# Designing a nanobody against maleate isomerase

The target is maleate isomerase from Actinomycetes: MNRGRVGVIVAPPNPSAEPELTRLLGSRADMHVARFPVRPGLSHADRLEGYNAALYAMTDAFGGLRLNAMVMACSEPRYLLGPDEDREQCADLSEATGVPFASSTLATREALDHARVSDIVLVSPYQPWVTELAERFWKSAGINVTQVVQVRAEHGYSSYAVTPAELISQVELAEPPGDAVLLFTGTGMATLPVLARLTRGNDRTLLTSNLCTAWWALSRATGGHVTLSRVPHRRHTQEQEPRRHTA

The starting nanobody, numbered sequentially along its chain: QVQLVETGGGLVQAGGSLRLSCVASGGTFRIYNVGWFRQAPGKERDFVAGILMGDGFGYYQDSVKGRFTISRDNAKNTVYLQMNSLKPEDTAVYYCKAGPSSLLRRRRFDEVWGRGTLVTVSS

In silico complex, binder last:
Amino acid sequence: MNRGRVGVIVAPPNPSAEPELTRLLGSRADMHVARFPVRPGLSHADRLEGYNAALYAMTDAFGGLRLNAMVMACSEPRYLLGPDEDREQCADLSEATGVPFASSTLATREALDHARVSDIVLVSPYQPWVTELAERFWKSAGINVTQVVQVRAEHGYSSYAVTPAELISQVELAEPPGDAVLLFTGTGMATLPVLARLTRGNDRTLLTSNLCTAWWALSRATGGHVTLSRVPHRRHTQEQEPRRHTA
Amino acid sequence: QVQLVETGGGLVQAGGSLRLSCVASGGTFRIYNVGWFRQAPGKERDFVAGILMGDGFGYYQDSVKGRFTISRDNAKNTVYLQMNSLKPEDTAVYYCKAGPSSLLRRRRFDEVWGRGTLVTVSS
């Protein structure tokens, strides 16, 4: 009964994917991390394209380590590809490595399908042009984006710098519907701290790139059915059922 | 091998317009996106605009949105950047770039860049 192993490929400056995935995987799987190389002097768009171009080589970074699943814990680069190419590259990588492979965007799409979610409020920390790509990506994947909430850190758009308090305040100010499914896009935000607060007193569901990525990876690493973790929210009627509140 | 050639640069007065062209030739791989970048003297290369080649969706850096329009002609393997209401701060060498193919396991994983075309906006 060895714990499954998950290979995680992250962007060098990402401060949140490793801590959040470590917590979400918990004792159910071991995480092994490779970081994309730092390439100085690149523009933001150049860097995103560079991550996509380097991805095959990064899967070699795990060497002879036997993995049950491998993930690219990045969303932004995949928005440049679109959902069909994202899926095709993940399928090609799975075949080439013999290990199930997904990007965070593919993992999120599969989580939405599993949960039968077709409508989302998209919460984006990115610059406007990246946010437009993200919105188009989800629409092209057959997901209705009913509202876009752009969130900012103190000094501009930065998924890495936006705080839980800033997320809470800006999402609340946007007044998403009380039964909305909110998708926090991007693995770079610290989103686990805000999940309970934004679902209190309403029927919202919060999904994050890190939550969906962990769900996808655990489904492959444990060989069993993994329930997508949900933030507790108000129930309309209490049908008797075992508690399933896990994070 | 894919090659990219930019044309259309030149000298223009502030408020004027230019249209840049990026012609792709050679190679048989699919190009998923094409971007325009610029580099002013002493600065890092900055993103300007990009286009998804499949459906023609254009996306723009905030500083050029509303003034610049990116478009494509797939039959000619050409991407255009229409630059209107030009400002002196738009002065730079402009480069086009083709993103990697959908099958990134090929030995040639690097982006393809053009050689650049100079745009000078005088006040």
């Amino acid at each position: 009964m060895n714990r499954g192993r998950v290979g995680v490929i992250v962007a060098p400056p990402n401060p949140s994917a490793e801590p959040e995935l470590t917590r979400l995987l918990g004792s159910r799987a071991d995480m092994h991390v490779a970081r994309f190389p730092v390439r100085p002097g690149l523009s933001h768009a150049d860097r995103l394209e560079g991550y996509n171009a380097a991805l095959y080589a990064m899967t070699d970074a795990f060497g002879g380590l036997r993995l049950n699943a491998m993930v690219m814990a990045c969303s932004e680069p995949r928005y440049l590809l679109g959902p069909d190419e994202d899926r095709e590259q993940c399928a090609d990588l799975s075949e080439a490595t013999g290990v199930p492979f997904a990007s965070s965007t593919l993992a999120t799409r599969e989580a939405l399908d599993h949960a039968r979610v077709s409508d989302i409020v998209l919460v984006s920390p990115y610059q406007p042009w990246v946010t437009e790509l993200a919105e188009r990506f989800w629409k092209s994947a057959g997901i209705n984006v009913t509202q876009v909430v752009q969130v900012r850190a103190e000094h501009g758009y930065s998924s890495y710098a936006v705080t839980p308090a800033e997320l809470i305040s800006q999402v609340e100010l946007a007044e998403p519907p009380g039964d909305a499914v909110l998708l926090f896009t991007g693995t770079g935000m610290a989103t686990l701290p805000v999940l309970a607060r934004l679902t209190r007193g309403n029927d919202r569901t919060l999904l994050t790139s890190n939550l969906c990525t962990a769900w996808w990876a655990l489904s492959r690493a444990t060989g069993g059915h993994v329930t997508l973790s949900r933030v507790p929210h108000r129930r309309h009627t209490q049908e008797q059922e075992p508690r399933r509140h896990t994070a | 091998q894919v090659q990219l050639v930019e044309t259309g640069g030149g000298l223009v007065q502030a408020g004027g317009s230019l249209r840049l062209s990026c012609v792709a030739s050679g190679g048989t791989f699919r190009i998923y996106n094409v971007g325009w970048f610029r580099q002013a003297p002493g600065k890092e290369r900055d993103f300007v605009a990009g286009i998804l080649m499949g459906d023609g969706f254009g996306y723009y850096q905030d500083s050029v949105k509303g003034r610049f329009t990116i478009s494509r002609d797939n039959a000619k393997n050409t991407v255009y950047l229409q630059m209107n209401s030009l400002k002196p701060e738009d002065t730079a060498v402009y480069y086009c770039k083709a993103g990697p193919s959908s099958l990134l396991r090929r030995r040639r994983f690097d982006e393809v860049w053009g050689r650049g075309t100079l745009v000078t906006v005088s006040s």

All structures and outcomes here are computed predictions, and none has been tested in the laboratory.

## Step 1

Q: What happens when the binder takes S101T+D110E, two conservative swaps in CDR3?

A: The result is a predicted gain, and this variant becomes the current lead. The contacts do not explain it. Binder S101 only grazes target Q89, T101 has no lasting partner, and neither acid at position 110 holds on to the target.

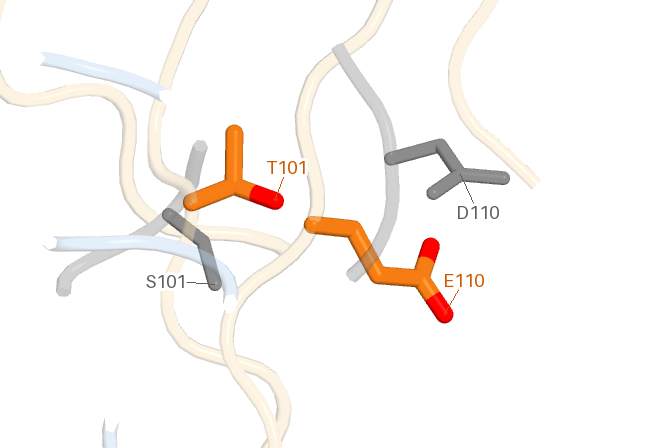
The binder's S101T+D110E, with old side chains in gray and new ones in orange; target residues, blue in other close-ups, are too distant to be drawn. Here and below, any dashes link polar atoms that lie close in one sampled model; the text counts only contacts that most of the models share.

## Step 2

Q: How does the binder fare with Y59M+S102G, in CDR2 and CDR3?

A: It suffers a large predicted loss, so the current lead stays. Binder Y59 rests against target L80, W129 and L133, while S102 has no regular contact. The variant cannot be placed reliably on the target. Removing a ring from that hydrophobic patch is a plausible cause, though the paired swaps cannot be separated.

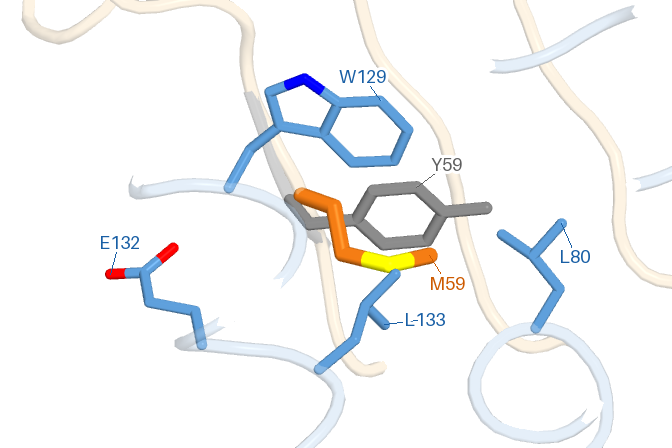
Binder Y59M, laid onto the earlier design's pose, with target L80, W129, E132 and L133.

## Step 3

Q: What does Y59L do on its own?

A: It brings a large predicted loss and is discarded. Where the binder's tyrosine meets target L80, W129 and L133, leucine leaves no dependable binding arrangement. Hydrophobic character alone seems insufficient, perhaps because leucine lacks the ring's reach and flat face.

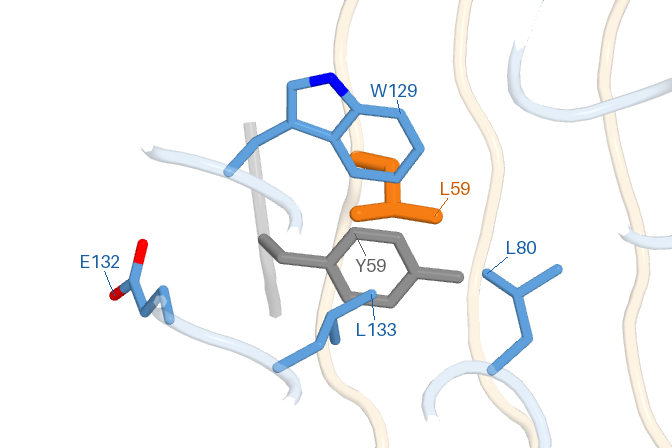
Binder Y59L beside target L80, W129, E132 and L133.

## Step 4

Q: What comes of Y32N in the binder's CDR1?

A: A predicted gain follows, and N32 joins the current lead. The tyrosine lies against target L81 and E85, whereas asparagine touches only E85. Elsewhere, binder framework residue E44 comes to rest on target G41. A smaller polar side chain may let the whole nanobody settle more comfortably.

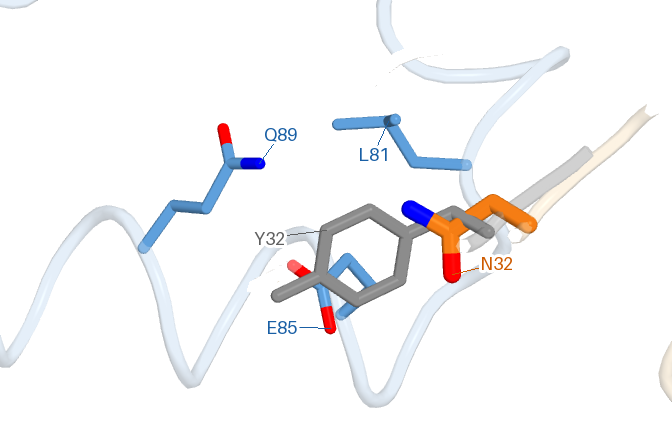
Binder Y32N near target L81, E85 and Q89.

## Step 5

Q: Where does N32Y+R105N, in CDR1 and CDR3, leave the binder?

A: It ends with a predicted loss, and neither swap is kept. The restored tyrosine again touches target L81 as well as E85, while binder position 105 has no stable partner before or after. Step 4 makes the tyrosine a likely cause, but R105N may also contribute.

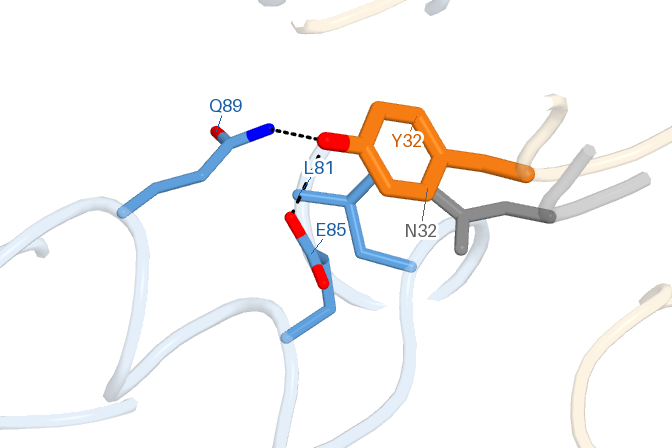
Binder N32Y with target L81, E85 and Q89.

## Step 6

Q: What is the effect of L52S+R105E, in CDR2 and CDR3?

A: The predicted loss is large, and the current lead stands. Binder L52 normally leans on target L133, R105 has no lasting contact, and the variant finds no trustworthy placement. Serine may give up useful hydrophobic packing, or glutamate may be unwelcome near an acidic target surface. This pairing cannot tell us which matters.

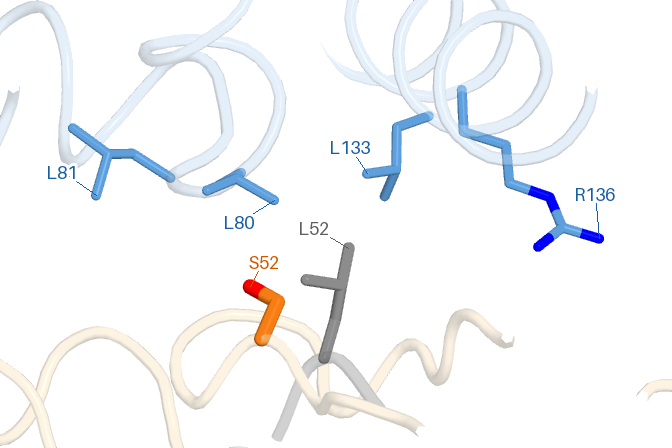
Binder L52S among target L80, L81, L133 and R136.

## Step 7

Q: How does the design respond to D55Q in CDR2?

A: It shows a large predicted loss, so aspartate stays. Binder D55 forms a salt bridge with target R136, but neutral glutamine merely brushes R136 and S140. Binder E44 also leaves target G41, although binder L104 picks up target D92. Since this swap is made alone, it suggests that the charge pair is important.

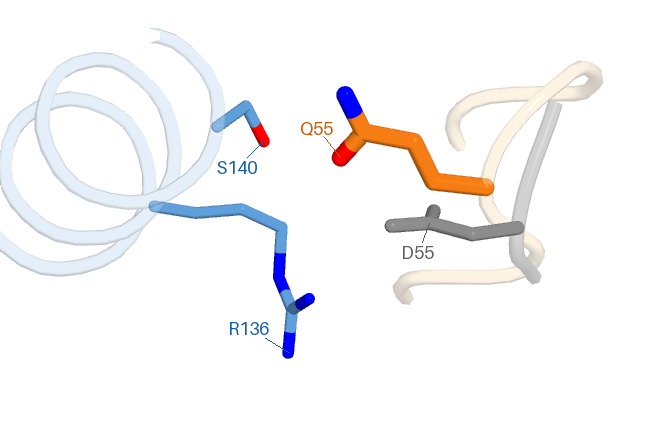
Binder D55Q next to target R136 and S140.

## Step 8

Q: What about N32K+E111N, in CDR1 and CDR3?

A: Together they produce a large predicted loss and are dropped. Binder K32 keeps the contact with target E85 and adds a salt bridge, but binder R30 loses its own bridge to that acid. Binder position 111 trades a salt bridge with target R39 for faint contact with E49 and A53.

The hydrogen bond from binder N33 to target E49 also disappears, as does the packing of binder W113 on target D46. New contacts from binder L104 to target Y56 and D92, and from binder R107 to Y56, apparently do not compensate. Neither swap can be blamed alone.

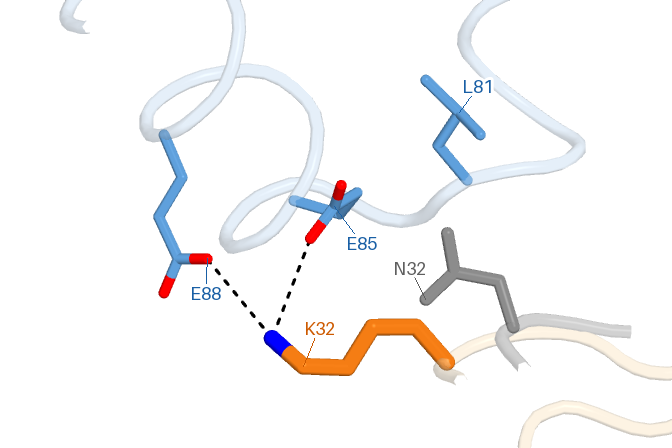
Binder N32K with target L81, E85 and E88.

## Step 9

Q: What follows from Y59F, which removes a hydroxyl group in CDR2?

A: This is a predicted loss, and tyrosine is retained. Phenylalanine still meets target L80, W129 and L133, though binder E44 parts from target G41. The setback is smaller than with leucine, which suggests that the ring does much of the work. The hydroxyl seems to help too, although no hydrogen bond appears to explain why.

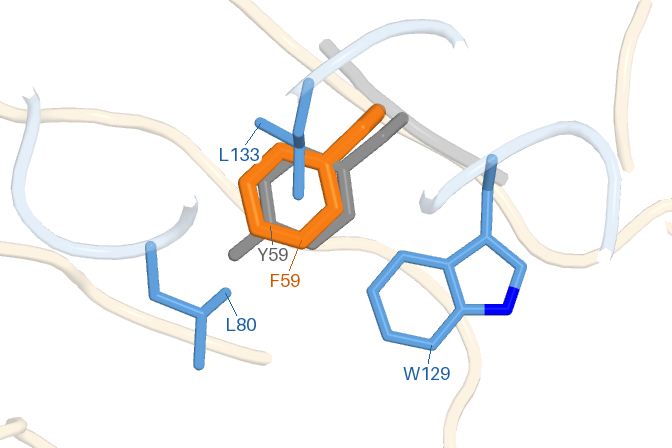
Binder Y59F against target L80, W129 and L133.

## Step 10

Q: How does T101S in CDR3 compare with the current lead?

A: The prediction is essentially unchanged, and T101 stays. Threonine skims target E85, and serine skims E85 and Q89. Binder N32 gains contact with target L81, and binder P100 with target E49, to no net effect. This hints that D110E matters more in step 1, but that swap is never tested alone.

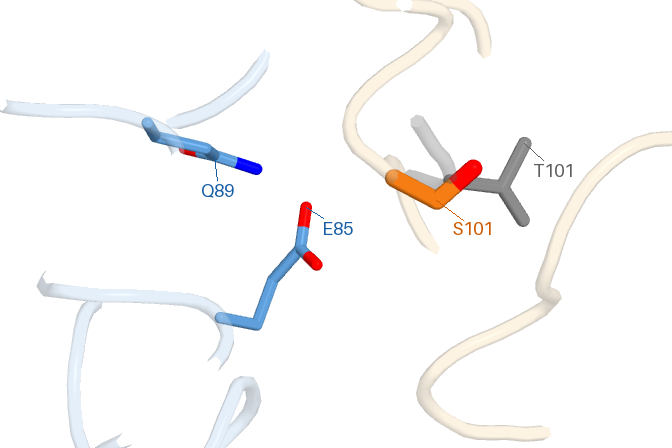
Binder T101S near target E85 and Q89.

## Step 11

Q: What does Y59L do now that the binder carries N32?

A: Once more there is a large predicted loss, and the swap is rejected. With tyrosine gone from target L80, W129 and L133, no convincing complex emerges. The preference over leucine holds in both backgrounds.

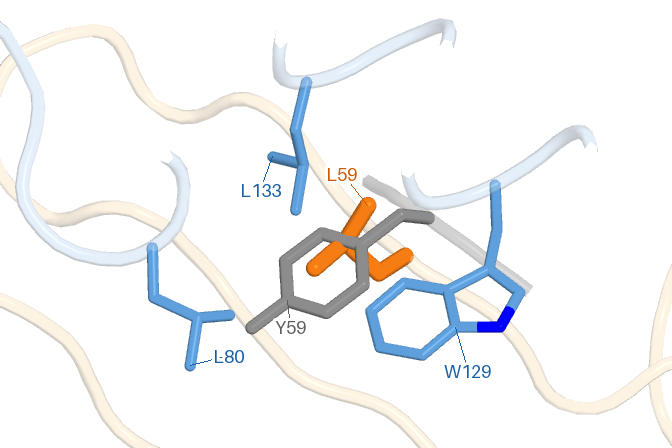
Binder Y59L with target L80, W129 and L133.

## Step 12

Q: And how does Y59W fare at the same CDR2 position?

A: Tryptophan gives a predicted loss, leaving the current lead in place. It reaches the same target residues, L80, W129 and L133, but the nanobody shifts. Binder N33 moves its hydrogen bond from target E49 to the backbone of L80, binder F37 exchanges target A45 for E49, and binder E44 leaves target G41. The binder's own D46 also approaches the target's D46, bringing like charges together. The larger ring seems to fit only by disturbing the rest of the interface.

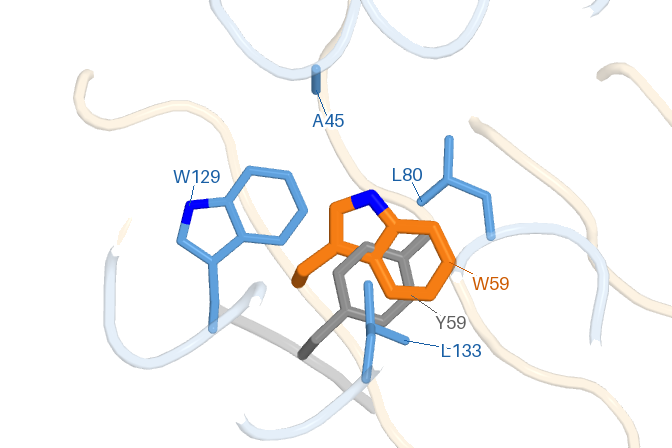
Binder Y59W among target A45, L80, W129 and L133.

## Step 13

Q: What happens with P100A in the binder's CDR3?

A: A large predicted gain results, and A100 enters the current lead. Proline only lightly touches target E49 and N52, and alanine has no persistent contact. Further along the loop, however, binder R107 now packs against target E88, forms a salt bridge with it, and makes a backbone hydrogen bond to target Q89. Binder N32 meanwhile lets go of target E85. Proline restricts the backbone, so replacing it plausibly frees the loop to lie along this target helix.

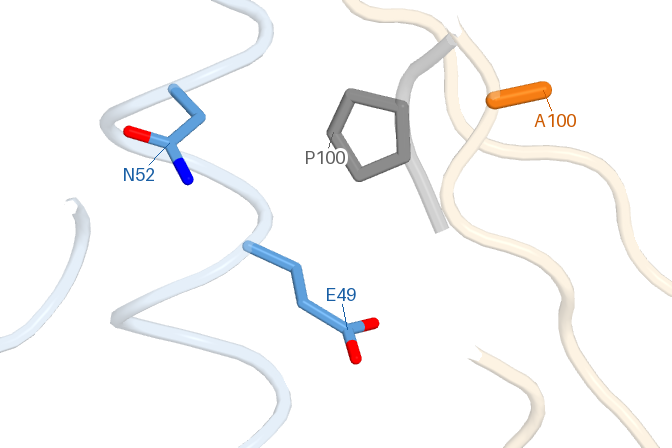
Binder P100A beside target E49 and N52.

## Step 14

Q: What does the binder make of G54K+F109Y, in CDR2 and CDR3?

A: Neither a gain nor a loss is predicted, and the pair is not carried forward. Binder K54 forms a salt bridge with target D84, where glycine has no partner. Binder Y109 keeps phenylalanine's packing on target E49, N52, A53 and L81 and adds a hydrogen bond to E49.

Binder E111 also moves away from the like charge of target D46, but binder N33 and K97 lose their hydrogen bond and salt bridge to target E49. The benefits and costs may simply cancel.

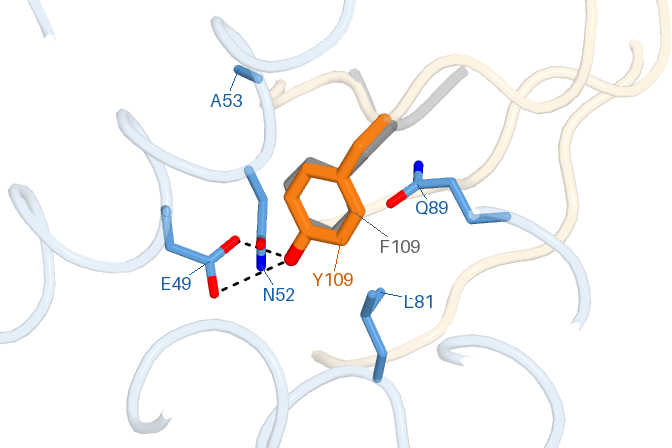
Binder F109Y with target E49, N52, A53, L81 and Q89.

## Step 15

Q: Where does T101Y in CDR3 take the design?

A: The prediction stays about level, so threonine remains. In the current lead, binder T101 rests on target E85, and tyrosine extends this to Q89. Binder N32 gains a hydrogen bond to the backbone of target L80, while binder R107 loses its packing on target E88 and its backbone hydrogen bond to Q89. The added bulk appears only to redistribute contacts.

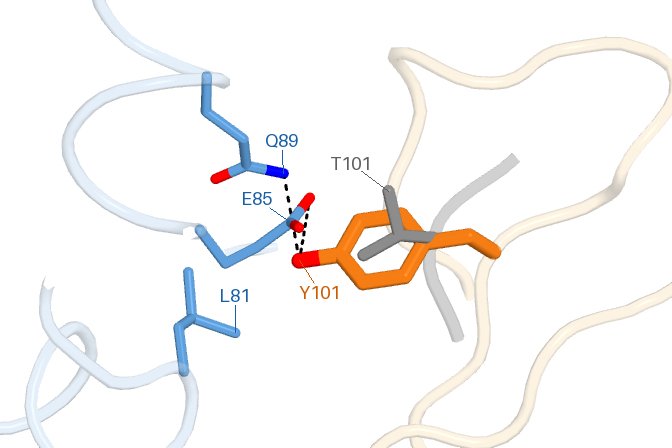
Binder T101Y near target L81, E85 and Q89.

## What the target asks of a binder

The best design overall carries Y32N+P100A+S101T+D110E, a large predicted gain over the start: QVQLVETGGGLVQAGGSLRLSCVASGGTFRINNVGWFRQAPGKERDFVAGILMGDGFGYYQDSVKGRFTISRDNAKNTVYLQMNSLKPEDTAVYYCKAGATSLLRRRRFEEVWGRGTLVTVSS

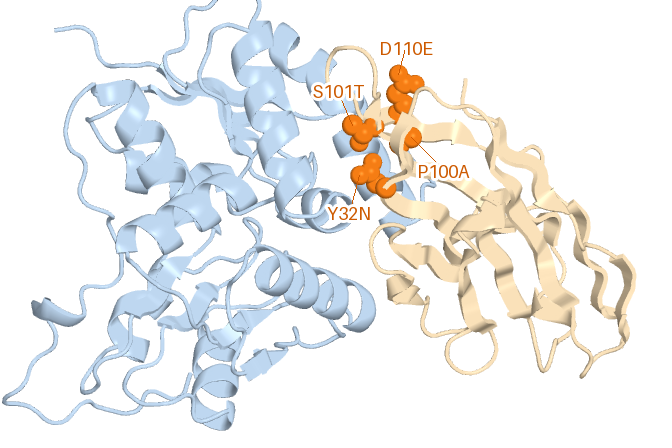
The whole final complex, with the target pale blue, the binder pale orange and side chains that differ from the start as orange spheres.

The predictions favor tyrosine at binder position 59, against target L80, W129 and L133, with hydrophobic binder residues F47, L52 and F57 around that patch. They also favor an acid at binder 55, facing target R136. The modelled interface further pairs binder R30 with target E85, binder K97 with target D46 and E49, and binder E111 with target R39, though none of these is tested alone.

In CDR3, the predictions prefer alanine to proline at 100, with binder R106 and R107 meeting the target acids E88, D92 and E95, and the ring of binder F109 lying by target A53 and L81. In CDR1, they prefer the small, polar N32 to tyrosine. They disfavor replacing binder Y59, even with another aromatic residue, neutralizing binder D55, and adding a new salt bridge at the expense of established ones.